# A Lab Notebook on an Acidic Minibinder and a Basic Groove

The surface covered here belongs to a DNA alkylation repair enzyme from Bacteroidales. It is strongly basic, with arginines and lysines set around exposed tryptophans and a smaller patch of oily and small residues. The binder is a 68-residue minibinder, rich in acidic side chains. Every structure was modelled, and every effect on binding described below came from a computed score of the interface, not from an experiment.

Target sequence: MEKVTDFRRLLSESLSRKIIDQIVTSVSRRPQEFIPLIQLTKDSEIKIAWRATWACEKLCKMYPEWFVPYYEQLIQELPDSPHDGIKRLRLSILYQLPVTGDFPVTLFDYCINHMLSPGESIAVQALCMKLAYKLCMQEQELLRELKVYLENAEPEYYSVGVRCTRKNILKRINSLHKKEK

Starting binder sequence: MKKYNAKEILKELLDSKKYKELEERGLDDIIGLDDDDDDFDSKEEAEAYVESKIEDAEEDLKEEEEEE

Folding the sequences together gives this model.
Amino acid sequence: MEKVTDFRRLLSESLSRKIIDQIVTSVSRRPQEFIPLIQLTKDSEIKIAWRATWACEKLCKMYPEWFVPYYEQLIQELPDSPHDGIKRLRLSILYQLPVTGDFPVTLFDYCINHMLSPGESIAVQALCMKLAYKLCMQEQELLRELKVYLENAEPEYYSVGVRCTRKNILKRINSLHKKEK
Amino acid sequence: MKKYNAKEILKELLDSKKYKELEERGLDDIIGLDDDDDDFDSKEEAEAYVESKIEDAEEDLKEEEEEE
């Protein structure tokens, strides 16, 4: 029996949380099914791509190591996300992954350019801020620059969700006193 | 010091009849709250934060239903 055909058909049915949970459970038991699922995150039909990405985001919370090989691909795909929900879920996956190896300049630049962009959703702006902070923790000079960007923003121009995230990140930056060199 | 956790606030809101149907549709999965969303000055601030994120998640769920 081929599970790949079952996944695309299941994802095309009426949306239910039970279908997503069923897919997550199936892939957890049969890890070889992960590859067909993650390929569906790029399906030409946005409904299928979104639902596959949702299932993958849940799997990433359980098995982040499965997503480490896709880190660079996810970064490259992020600007071309066809749908806000897919963009948010991709950012959520990236946020869950360990920050190791070379500094991901492209991801950092994306986050800086979108964390205070009013055209982006509240979730995208907030995730970009949180991810930028996570990336900056490796580099004290970048952390100082992030602080300047956030302090220069006028809070009254932003939603409650963005203002809260900005305040929380600034609190964390201000509480950090270590300099690593 | 009191800490307000966004996931705990969401659970309280989902226990209300207003949001119960959204939980069955997967709102808590797609809302994008993290364990480290816990540094709020007041409960009112935490509630406003969660409600703003609910608005994003509802839009995603609405767009999927328009395909029907």

In the starting model, the binder's long acidic loop (roughly residues 28 to 41) ran past target R17, K58, K130, K167 and K171. Its third helix lay along target W50, R51, R88, I122, V160 and C164. This starting design was the first parent sequence.

## Round 1: D29N, D41S and D56S

Together these edits caused a large fall in predicted affinity, and the parent sequence stayed. In the parent, loop residue D29 formed salt bridges with target R17 and K58 and a hydrogen bond to W54. D41 bridged K167 and K171, while D56, on the third helix, bonded to the backbone of I122 and A123. The triple variant gave no placement worth trusting, so its new contacts cannot be read. All three edits removed a negative charge, a plausible handicap against so basic a surface.

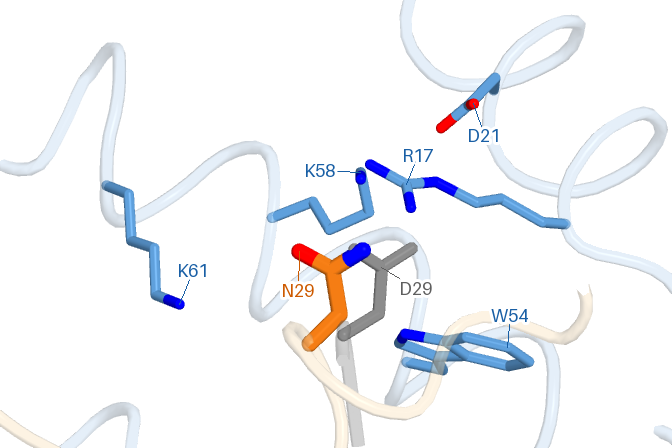
Close-up of D29N near target R17, D21, W54, K58 and K61, with the old side chain gray, the new one orange and the target's residues blue. Here and below, any dashes link polar atoms that lie close in one sampled model; the text follows the consensus of the predictions, so the two can differ.

## Round 2: R25W and D41W

Computed binding went down sharply, and neither edit was kept. R25, on the second helix, had only grazed target W54, whereas D41 held its salt bridges with K167 and K171. The model again found no reliable pose. Tryptophan is large and uncharged, so it could not have replaced D41's ionic contacts, but the pair does not show which edit did the harm.

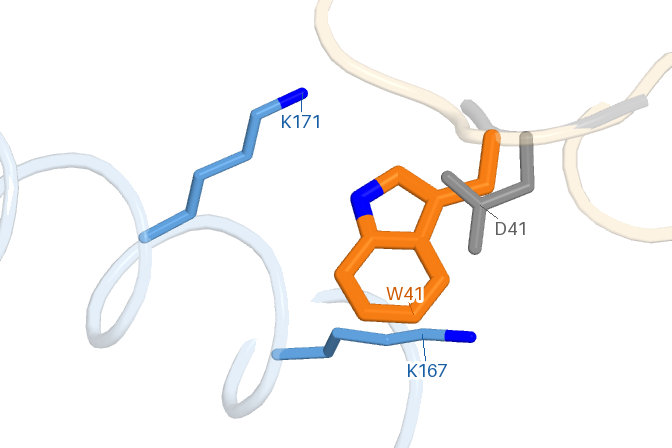
Close-up of D41W beside target K167 and K171.

## Round 3: D28A, D29E and D41Q

The predicted effect was strongly negative, so the parent sequence was unchanged. D28 had bridged target R17, next to D29 with its R17, K58 and W54 contacts. Two of the edits erased a charge; D29E kept it on a longer side chain. With no dependable pose, the contacts could not separate the cost of lost charge from that of added length.

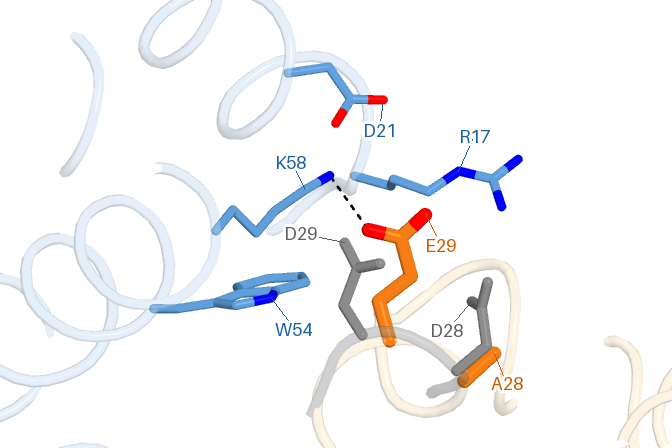
Close-up of D29E and D28A near target R17, D21, W54 and K58.

## Round 4: E24N, D29Y and E67D

Predicted affinity fell, though less drastically, and the parent sequence stayed. Here the pose was readable. Y29 lay against target R17, I20, W54 and K58 and hydrogen-bonded to D21 and K58, but the salt bridges of D29 were gone. N24 touched R17 as faintly as E24 had, and D67, near the end of the third helix, rested on K47. Elsewhere, E23 lost its backbone hydrogen bond to R17. Tyrosine's added contact may not have repaid the missing charge.

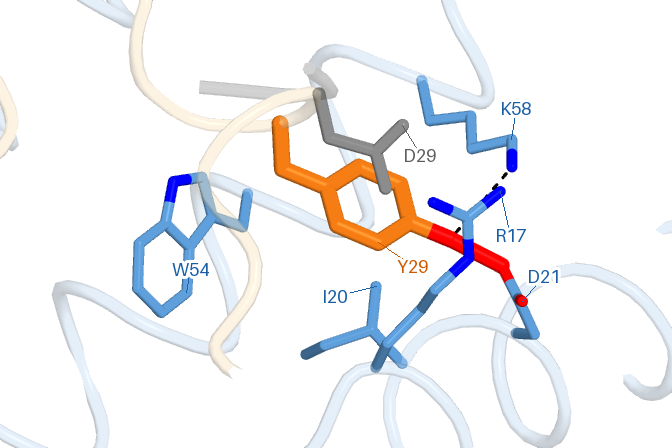
Close-up of D29Y among target R17, I20, D21, W54 and K58.

## Round 5: E64D

This single edit raised predicted affinity, and it was carried forward. E64, late in the third helix, had packed against target L15, K47 and W50 and bridged R51. The shorter D64 kept W50 and the R51 salt bridge but gave up L15 and K47. Binder E68 also gained a salt bridge with R51. The same charge on a shorter arm perhaps suited this spot better, with the second acid helping.

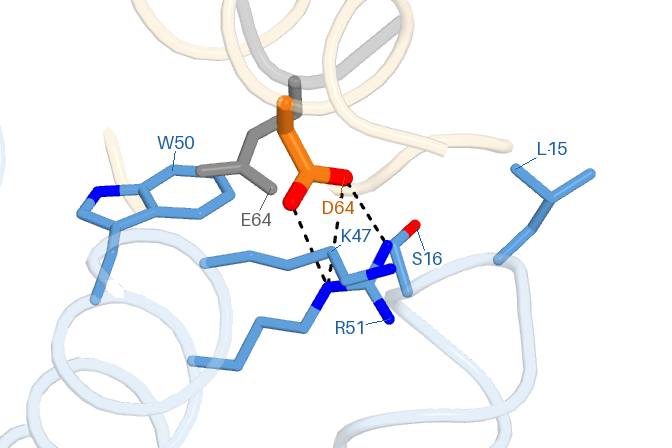
Close-up of E64D near target L15, S16, K47, W50 and R51.

## Round 6: E45Q and Y49F

Computed binding went down, and both edits were dropped. On the third helix, Q45 still packed on target C164 but lost E45's salt bridge with K167. F49 kept the contacts of Y49 with G161 and C164. The lost ionic contact is the visible difference, and so a likely contributor, though the edits were never separated.

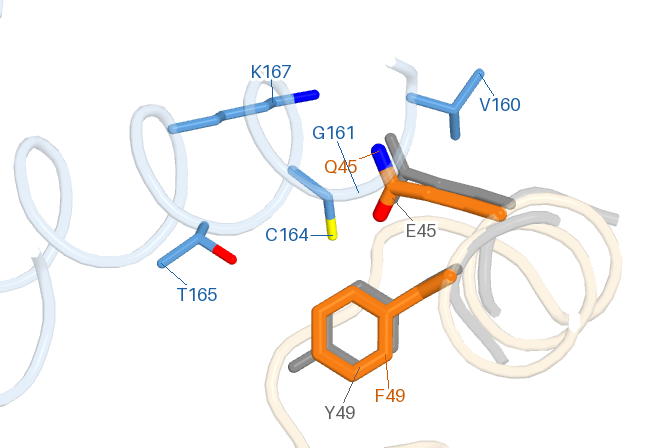
Close-up of Y49F and E45Q near target V160, G161, C164, T165 and K167.

## Round 7: E68V

Predicted affinity barely moved, and the parent sequence was retained. E68, at the binder's tail, had bridged target R51; V68 made no lasting contact with the target. Binder D64 also bridged R51, which may be why losing this second acid cost so little.

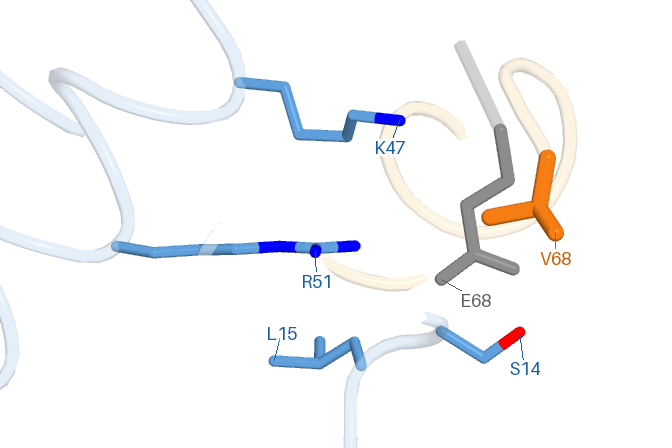
Close-up of E68V near target S14, L15, K47 and R51.

## Round 8: E24Q, D34S and D39S

A large drop in computed binding followed, and nothing was carried forward. In the loop, D34 had packed on target Y95 and bridged K130, while D39 had met N168 and bridged K171. E24 made only a faint contact with R17. The variant had no trustworthy pose. Serine is small and neutral, so neither loop edit could preserve a salt bridge, a reasonable but unproven explanation.

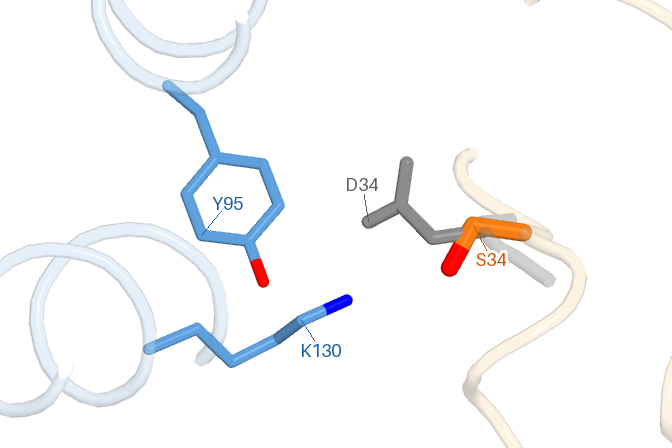
Close-up of D34S near target Y95 and K130, with the variant laid onto the earlier design's pose.

## Round 9: E23K, E24I and D39Y

Predicted affinity again fell by a wide margin, leaving the parent sequence in place. K23 lost the backbone hydrogen bond that E23 had made to target R17, and I24 had no stable contact. Y39 only brushed N168, where D39 had packed and had also bridged K171. Putting a positive lysine near R17 and removing an acid near K171 both look unfavorable by charge, but their shares are unknown.

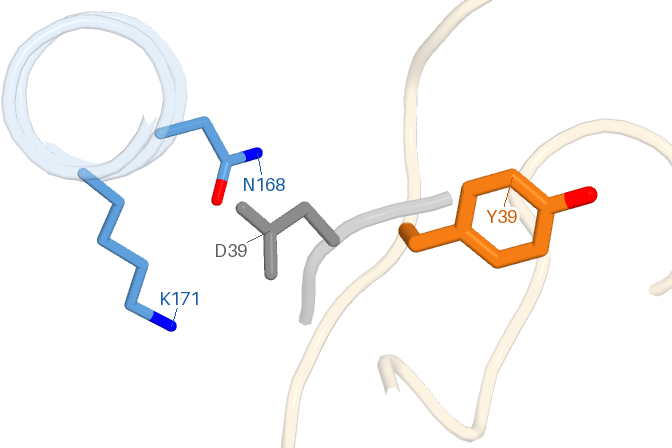
Close-up of D39Y near target N168 and K171.

## Round 10: I30T and A48H

The predicted effect was negative, and both edits were set aside. Loop residue T30 kept its packing on target W54 and its backbone hydrogen bond to R88, but lost I30's contact with W50. H48, on the third helix, still packed on V160. Threonine's smaller, more polar side chain may have covered the tryptophans less well; the part played by histidine is unclear.

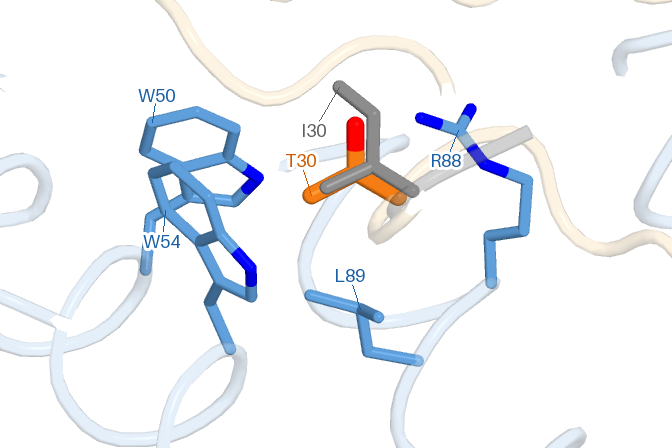
Close-up of I30T near target W50, W54, R88 and L89.

## Round 11: D29F, A48R and S52P

Computed binding dropped heavily, and the parent sequence stood. F29 could not form D29's salt bridges with target R17 and K58. A48 had packed on V160 and S52 on I122, both from the third helix. No credible pose emerged. Proline commonly disrupts a helix, so S52P is one suspect among three.

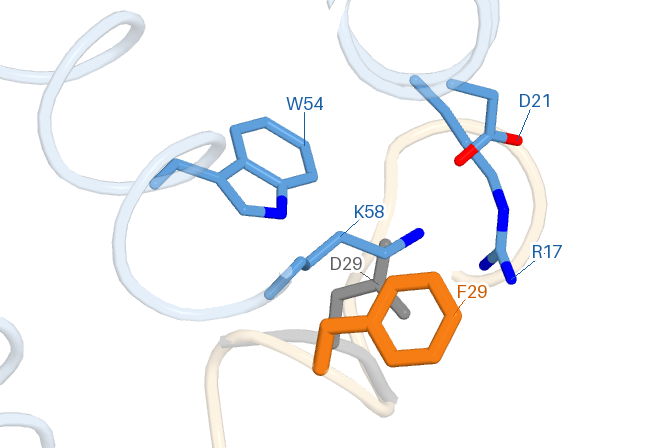
Close-up of D29F near target R17, D21, W54 and K58, with the variant laid onto the earlier design's pose.

## Round 12: E24R and D29E

Predicted affinity fell steeply, and neither edit survived. E29 retained the salt bridges with target R17 and K58 and the packing on W54, but not D29's hydrogen bond to W54. R24 barely met R17, another positive residue. Contacts from binder D34 to Y95, D39 to N168 and K53 to A123 also vanished. Keeping the charge at position 29 was evidently not enough to rescue this pair; the contacts do not fully explain so large a loss.

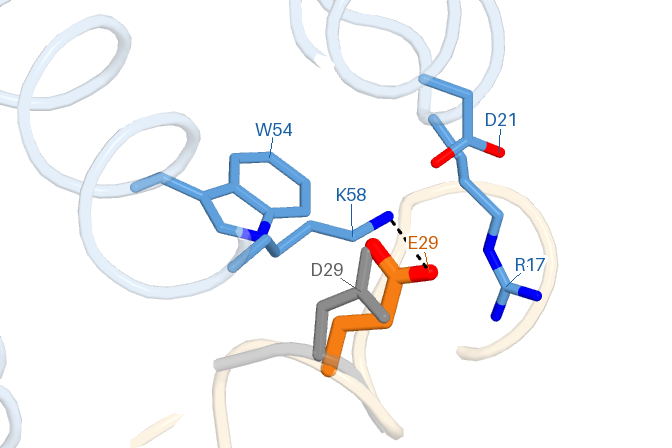
Close-up of D29E near target R17, D21, W54 and K58.

## Round 13: S52D, K53F and D60E

Predicted affinity rose, and all three edits joined the parent sequence. On the third helix, D52 gained hydrogen bonds to target S159 and to the backbone of V160 and G161. F53 spread over I122, A123, A126 and G161, where K53 had touched only A123. E60 kept the salt bridge with R88, hydrogen-bonded to W50 and packed on G85. Some loop contacts weakened, including D34 with Y95. Replacing lysine with an aromatic ring on an oily patch probably helped, but the gain belongs to the trio.

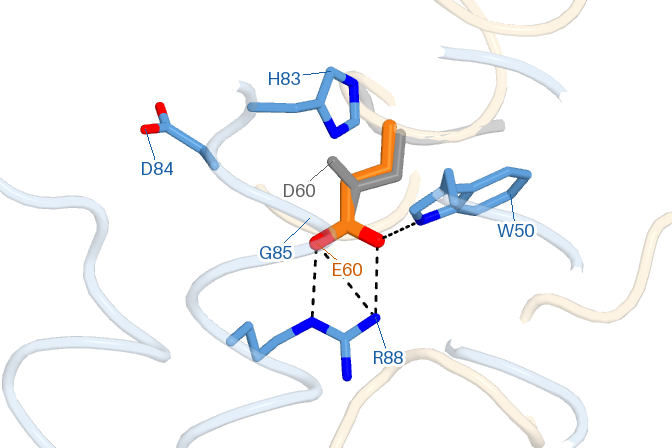
Close-up of D60E near target W50, H83, D84, G85 and R88.

## Round 14: I30R and E68D

Computed binding went up again, and both edits were carried forward. R30 lost I30's packing on target W50 and W54 and its backbone hydrogen bond to R88, and sat near that like-charged arginine. D68 kept the salt bridge with R51, added one with K47, packed on S14 and bonded to the backbone of L15. The new contacts at the tail offer a likelier reason for the gain than those at position 30, though the pair was not split.

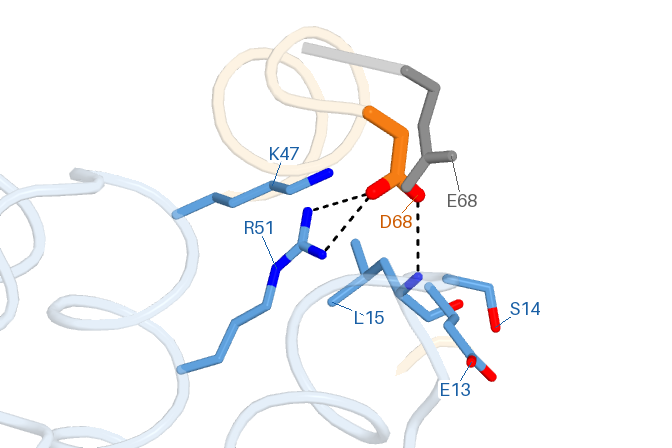
Close-up of E68D near target E13, S14, L15, K47 and R51.

## Round 15: D29Q, E60R and D64K

Predicted affinity fell, the pose shifted, and the parent sequence remained. Q29 packed on target W50, W54 and L89 but lost the salt bridges with R17 and K58. R60 gave up its partner R88 for the backbone of G119 and E120. K64 lost the R51 salt bridge and merely skimmed H83. Swapping acids for bases beside target arginines probably invited repulsion.

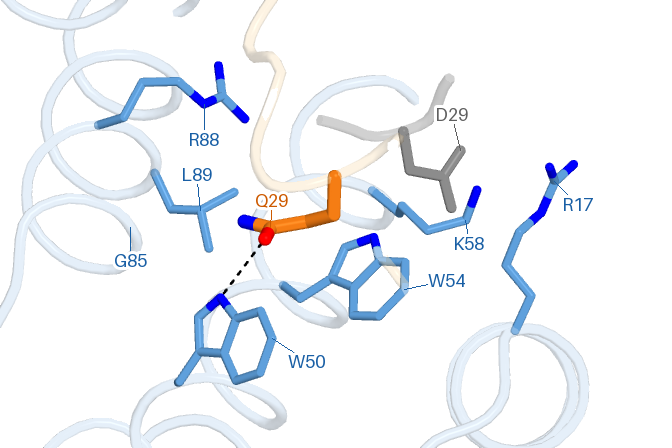
Close-up of D29Q near target R17, W50, W54, K58, G85, R88 and L89.

## Round 16: A48E

This lone edit had a large negative predicted effect, so it was rejected. A48 had packed on target V160 from the third helix; E48 scarcely touched it. A bulkier, charged side chain probably suits this valine poorly. Binder contacts from D34 to Y95, E63 to H83 and E65 to L15 were lost too.

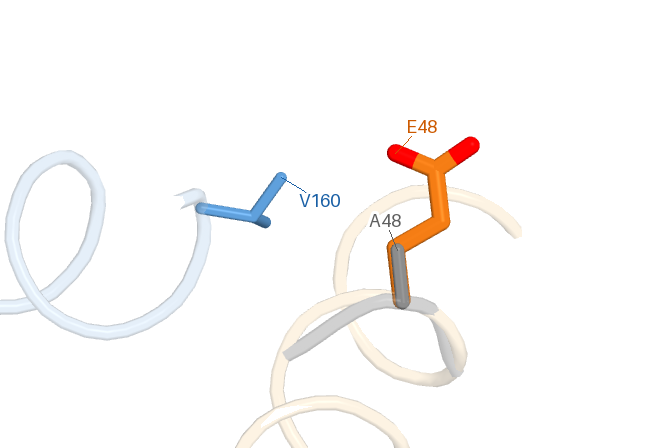
Close-up of A48E near target V160.

The best design overall was therefore the parent sequence set in round 14, carrying E64D, S52D, K53F, D60E, I30R and E68D. Its predicted affinity was far above that of the starting design.

Final binder sequence: MKKYNAKEILKELLDSKKYKELEERGLDDRIGLDDDDDDFDSKEEAEAYVEDFIEDAEEELKEDEEED

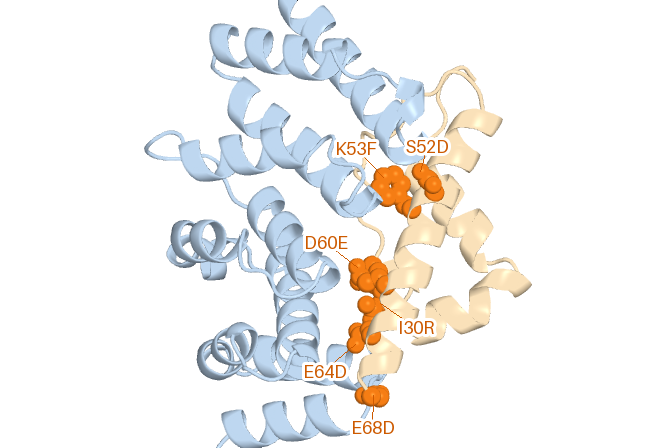
The whole final complex, with the target pale blue, the binder pale orange and the side chains that differ from the start shown as orange spheres.

## What this target wants from a binder

The predictions favored a binder whose acids meet the target's many bases. In the loop, D29 faced R17, K58 and W54, and none of the replacements tried there (N, E, Y, F or Q) appeared in a variant that improved, though each came with other edits. D34, D39 and D41 faced K130, K171 and K167; replacing them always accompanied a large predicted loss, again never in isolation.

On the third helix, the clearest single results were at two positions. Position 64 favored a short acid near R51 and W50, and position 48 favored small alanine over glutamate against V160. Position 60 seemed to suit glutamate, reaching R88 and W50, while position 53 seemed to suit an aromatic side chain over I122, A123 and A126. D52 offered hydrogen bonds near S159 to G161, and D68 met K47 and R51. These last four lessons rest on grouped edits. Position 30 remains unsettled.

The modelling advises against neutralizing the acidic loop, placing lysine or arginine beside the target's arginines without a compensating contact, or crowding V160 with a charged side chain.